Engineer: The site on this Leptospira lipoprotein mixes prolines and leucines with polar side chains and exposed backbone. How does an 83-residue minibinder cover the greasy parts without stranding the polar ones?

The target is: MLGMHHELTHSVDRKFLSPNKNSLSEPDPEWEKLNAPEFQYYGKDNFLQLPNVWHPLPGIMLPYGASLLGEDRAVFGALIMGWPATYNLLVQACQTDPFVAAKVRLTVSRWKQFWPFPNAENTEWKIRMAQSERDCR

The starting binder is: SSNDSDNVERLKEWVAHLKDRPEIMTVERAVKMRELVRGIAAEAVAKGEEPEKARALLAEFERLYEEFMAANAEEAAEYERRQ

Here is the predicted structure of the unmutated complex.
């Protein structure tokens, strides 16, 4: 679907947000307040109503990211670690949309607090975390 | 409604974004967002996706944008100097 980094972000979410909760559907008020006022996630089927474009809604980088709270978080993880062209789309969005910028910062902040990975895997993530912090002020 | 055009629904959310959260917006972001919103509205009109509603939503966004820029005139002047 969105690749290894998307699924890895789901795994990090499960380990560190709440050990007793389903990370995909569990409440995340800190993240949810970074959406546009009165925004509600569309669910698995209704996000298909959105045009298949990047940054289709405030704070949302892909239509699939509008489906569920956990998918939204996973999309951000995948984009921070994404191919240069895909990463540049994230940067363009965060320089336009303060909700995107805030979600990048929250994603990086959580990675910094709860990073369980060995040093070798950690190096690329550290580089990308620092890069996204510079680019999405 | 479930039959609203995709781009008209996008415009509603972008209007709400500026309308309800102006304190987190910067001039630089507002300028970029205005071009994004203009593009969405232009696409809706070009595709015949409720063009009068798209024009009305764009007009509402433009009024909010002008109010934001007036309320942040010192920042707007600083932004122009950096250009």
């Amino acid at each position: 679907m969105l690749g290894m980094h998307h699924e890895l972000t789901h795994s990090v979410d499960r380990k560190f947000l709440s050990p007793n909760k389903n990370s995909l559907s569990e409440p995340d008020p800190e993240w949810e307040k970074l959406n546009a006022p009165e925004f509600q996630y569309y669910g698995k089927d209704n996000f298909l109503q959105l045009p298949n474009v990047w940054h289709p809604l405030p704070g949302i980088m892909l239509p699939y990211g509008a489906s569920l709270l956990g998918e939204d978080r996973a999309v951000f993880g995948a984009l921070i670690m994404g191919w240069p062209a895909t990463y540049n789309l994230l940067v363009q969005a965060c320089q336009t949309d303060p909700f995107v910028a805030a979600k990048v910062r929250l994603t990086v902040s959580r990675w910094k607090q709860f990073w369980p990975f060995p040093n070798a895997e950690n190096t690329e993530w550290k580089i990308r975390m620092a890069q996204s912090e510079r680019d999405c002020r | 409604s479930s039959n609203d055009s995709d781009n008209v629904e996008r415009l509603k959310e972008w209007v709400a974004h500026l309308k309800d959260r102006p304190e987190i917006m910067t001039v630089e972001r507002a300028v970029k967002m205005r071009e994004l919103v203009r593009g969405i509205a232009a696409e809706a009109v070009a595709k015949g996706e409720e063009p009068e509603k798209a024009r009305a939503l764009l007009a509402e966004f433009e009024r909010l944008y002008e109010e934001f820029m007036a309320a942040n005139a010192e920042e707007a002047a600083e932004y122009e100097r950096r250009q």

Analyst: Mainly with its first two helices and the loop between them. All structures and binding outcomes here are computed, not measured, and may be mistaken.

Engineer: Is R to K at position 29 of the binder an upgrade for binding?

Analyst: No, it's a large predicted downgrade. R29, in helix 2, hydrogen-bonds to the backbone of target C94 and R137 and rests against T96 and P98. The mutant has no reliable placement. Lysine keeps the charge, so arginine's reach and branched hydrogen-bonding head probably matter.

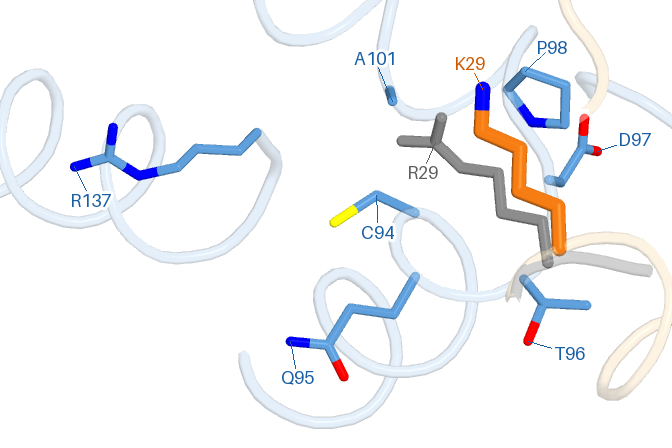
R to K at position 29 is overlaid on the earlier pose, with the old side chain gray, the new one orange, and target residues including C94, T96 and R137 blue. In every panel, a dashed line is a polar contact in that particular model; a bond that most other predictions lack is treated as absent in the text.

Engineer: Would ordering R to M at position 21 give me a better binder?

Analyst: No, a far worse one is predicted. Loop residue R21 has no consistent target contact, yet with methionine the binding geometry becomes uncertain. The contacts don't explain this.

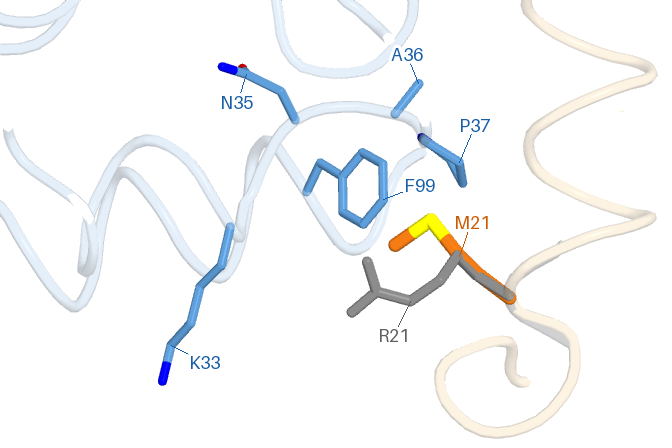
R to M at position 21 is overlaid near target A36, P37 and F99.

Engineer: Predict the consequence of R to Q at position 10 for target engagement.

Analyst: Probably much weaker engagement. R10, in helix 1, lies along target P51, P56 and L57 and hydrogen-bonds to the P56 backbone. The mutant finds no convincing fit, perhaps because glutamine is too short to do both jobs.

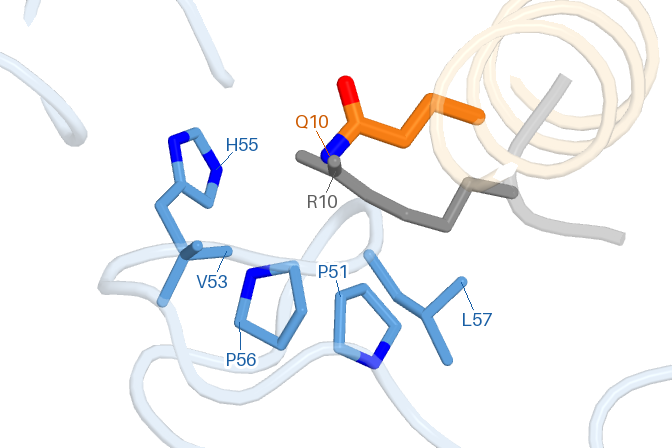
R to Q at position 10 appears beside target P51, P56 and L57.

Engineer: Is the effect of L to V at position 36 on affinity positive, negative, or null?

Analyst: Negative, by prediction. L36 only grazes target T96, but the mutant's placement is unclear. Valine is shorter and less suited to helices, so it may unsettle helix 2.

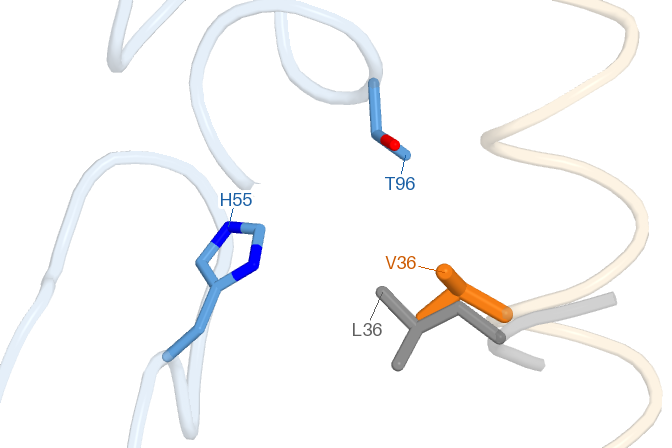
L to V at position 36 appears with target H55 and T96.

Engineer: Is the interaction likely to be reinforced by R to D at position 21 with R to F at position 29?

Analyst: No, likely badly undermined, with no dependable pose. Phenylalanine cannot supply R29's hydrogen bonds to the target backbone, and aspartate reverses the charge at binder position 21. Either could contribute.

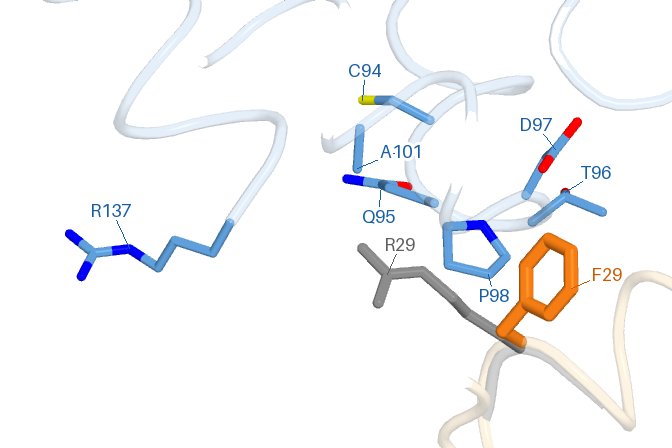
R to F at position 29 is overlaid near target C94, T96 and R137.

Engineer: Is W to G at position 14 with H to F at position 17 an upgrade?

Analyst: No, a predicted downgrade, and the new contacts are uncertain. Binder W14 covers target H55, L57, P58 and D97, while binder H17 meets P58, P98 and F99 and hydrogen-bonds to D97. Glycine removes a broad ring and phenylalanine cannot make that bond, but their effects aren't separable.

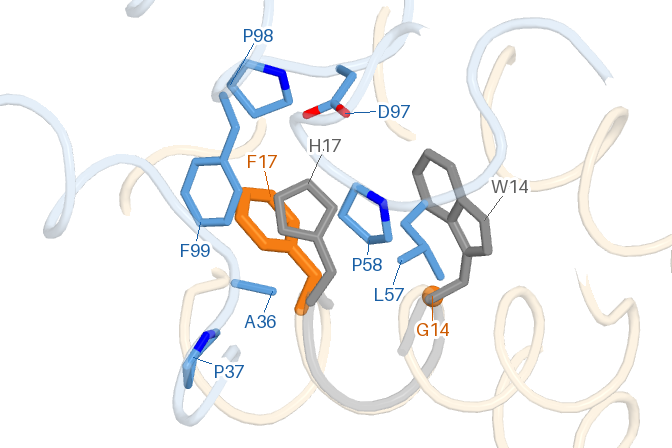
W to G at position 14 and H to F at position 17 are overlaid near target L57, P58 and D97.

Engineer: Would W to H at position 14 with L to E at position 36 give me a better binder?

Analyst: No, expect a far worse one, without a trustworthy fit. Histidine offers less surface to the target around L57 and P58, and glutamate puts a charge where leucine brushes target T96. Both are plausible costs.

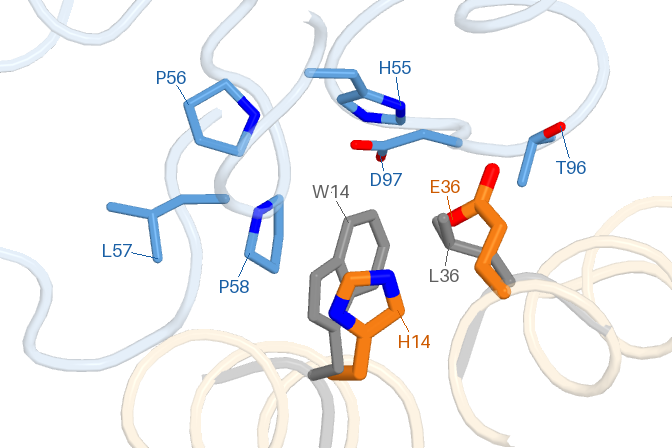
W to H at position 14 and L to E at position 36 are overlaid near target H55, P58 and T96.

Engineer: Predict engagement after W to A at position 14 with K to E at position 32.

Analyst: Probably much weaker. Alanine cannot span tryptophan's patch, and glutamate reverses the charge of binder K32, which leans on target T96. No clear pose emerges, and neither edit can be singled out.

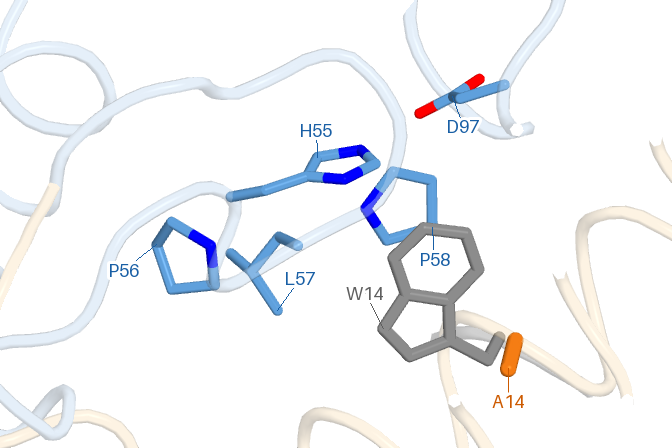
W to A at position 14 is overlaid near target H55, L57 and D97.

Engineer: What is the effect on affinity of H to F at position 17 with R to F at position 21?

Analyst: Strongly negative in the prediction, with placement unresolved. The mutant gives up the hydrogen bond to target D97, but it also loses binder R21, whose replacement alone is already costly. That leaves phenylalanine's role at 17 open.

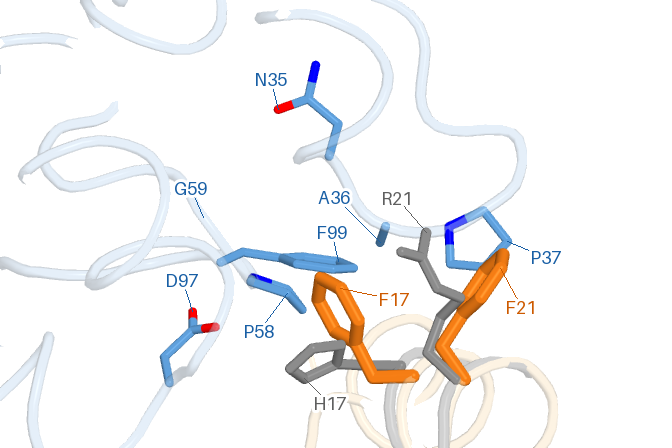
H to F at position 17 and R to F at position 21 are overlaid near target P37, D97 and F99.

Engineer: Is the interaction likely to be reinforced by W to L at position 14 with A to M at position 16?

Analyst: No, likely severely undermined, with no settled geometry. Leucine lacks tryptophan's flat face, and methionine may crowd target P37, which alanine only skims. Every mutant lacking W14 fares worse, though each carries another edit.

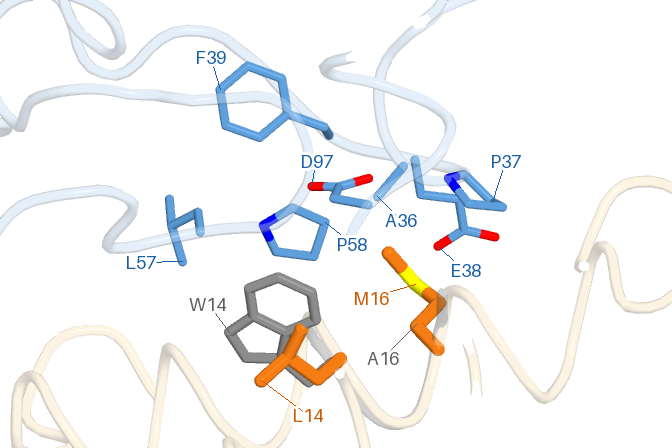
W to L at position 14 and A to M at position 16 are overlaid near target P37, L57 and P58.

Engineer: Is E to F at position 9 an upgrade over the best design so far, still the starting binder?

Analyst: Yes, it's a predicted upgrade. E9 has no steady partner, whereas F9 reaches target Y42, L50 and L57. Covering that hydrophobic patch seems to outweigh binder R10 losing touch with L57. F9 is carried forward.

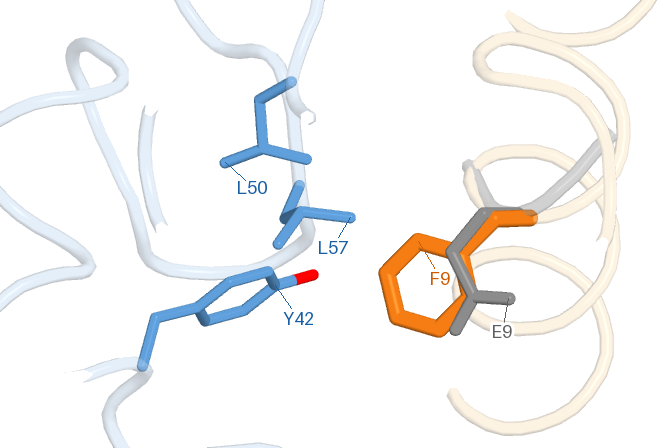
E to F at position 9 appears with target Y42, L50 and L57.

Engineer: Would ordering F to Y at position 9 with R to K at position 29 give me a better binder than I have now?

Analyst: No, a far worse one is expected, with no credible placement. Lysine at 29 is damaging alone, probably through lost bonds to the target backbone, so this says little about tyrosine on the hydrophobic patch.

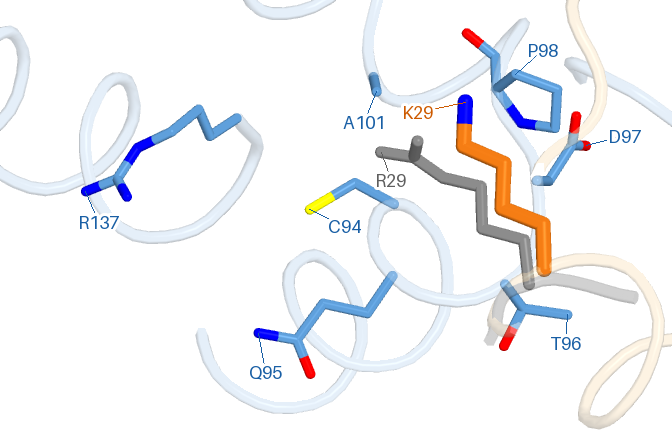
R to K at position 29 is overlaid near target C94, Q95 and R137.

Engineer: Predict the consequence of D to Y at position 6.

Analyst: Probably weaker engagement. D6 touches target P51, while tyrosine lies against Q49, L50 and P51 and hydrogen-bonds to the Q49 backbone. These added contacts don't explain the decline.

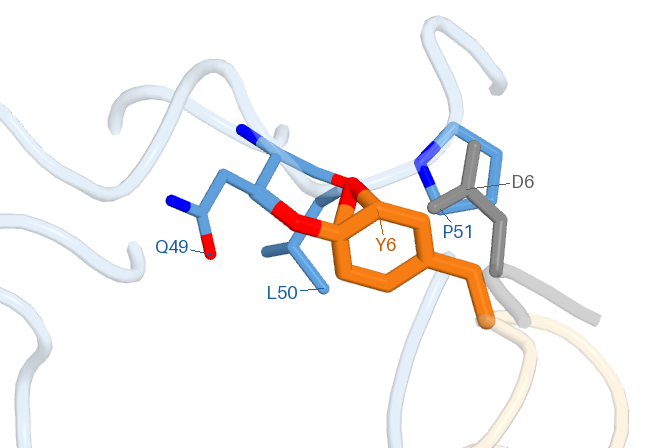
D to Y at position 6 appears beside target Q49, L50 and P51.

Engineer: Is the effect of D to R at position 6 with I to V at position 24 positive, negative, or null?

Analyst: Strongly positive for predicted affinity. R6 keeps target P51 and adds Q49. In the binder's loop, I24 touches target P98 and F99, while V24 keeps only P98. Arginine's reach or valine's smaller bulk may help, but neither is isolated. Both join F9 in the best design so far.

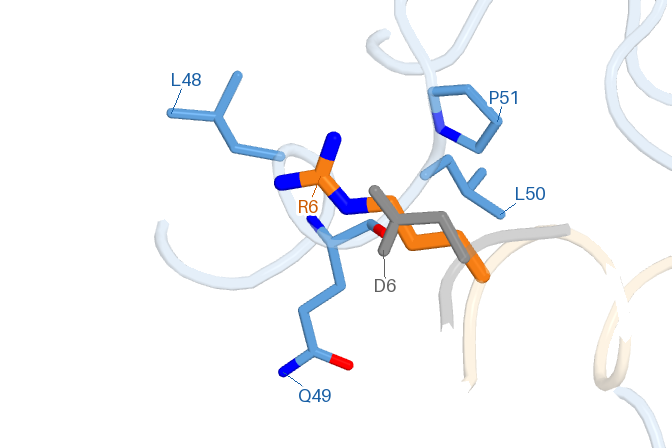
D to R at position 6 appears with target Q49, L50 and P51.

Engineer: Is the interaction likely to be reinforced by A to N at position 16 with D to N at position 20?

Analyst: No, likely undermined. Position 16 has no stable contact either way, and position 20 stays against target P37, so contacts offer no explanation. Asparagine's weak preference for helices might cost helix 1 some stability.

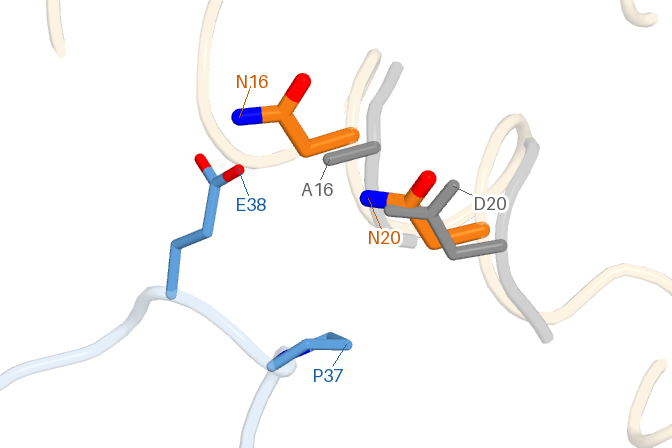
A to N at position 16 and D to N at position 20 appear near target P37 and E38.

Engineer: Is H to M at position 17 an upgrade over the best design so far?

Analyst: Yes, a predicted upgrade, and it is kept. Methionine retains target P58, P98 and F99 while giving up the hydrogen bond to D97. A flexible nonpolar chain may fit those rings better. Binder A16 and R21 also gain contact with target P37, and binder V24 with target F99.

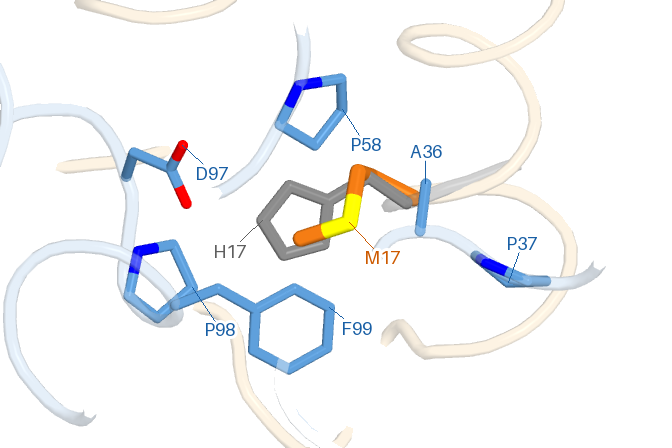
H to M at position 17 appears among target P58, D97, P98 and F99.

Engineer: Which design is best overall?

Analyst: The one carrying R6, F9, M17 and V24. It has a confidently modelled interface and is predicted to bind far better than the start.

Its sequence is: SSNDSRNVFRLKEWVAMLKDRPEVMTVERAVKMRELVRGIAAEAVAKGEEPEKARALLAEFERLYEEFMAANAEEAAEYERRQ

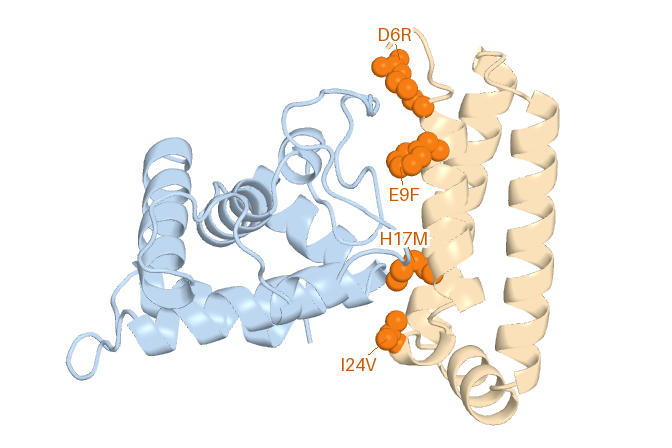
The whole complex shows the target in pale blue, the binder in pale orange, and side chains differing from the start as orange spheres.

Engineer: What does this target want from a binder?

Analyst: The predictions favor nonpolar coverage from helix 1: phenylalanine at 9 on target L50 and L57, methionine at 17 among P58, P98 and F99, and probably tryptophan at 14 across H55, L57 and P58. They favor arginines at binder positions 10 and 29, bonding to the target backbone at P56 and C94. They also favor keeping binder R21 and L36, and adopting R6 and V24 as a pair.

They disfavor shortening the arginines at 10, 21 or 29, even with the charge preserved at 29, as well as valine at 36, tyrosine at 6, and paired asparagines at 16 and 20. Extra contacts alone are no assurance of better predicted binding.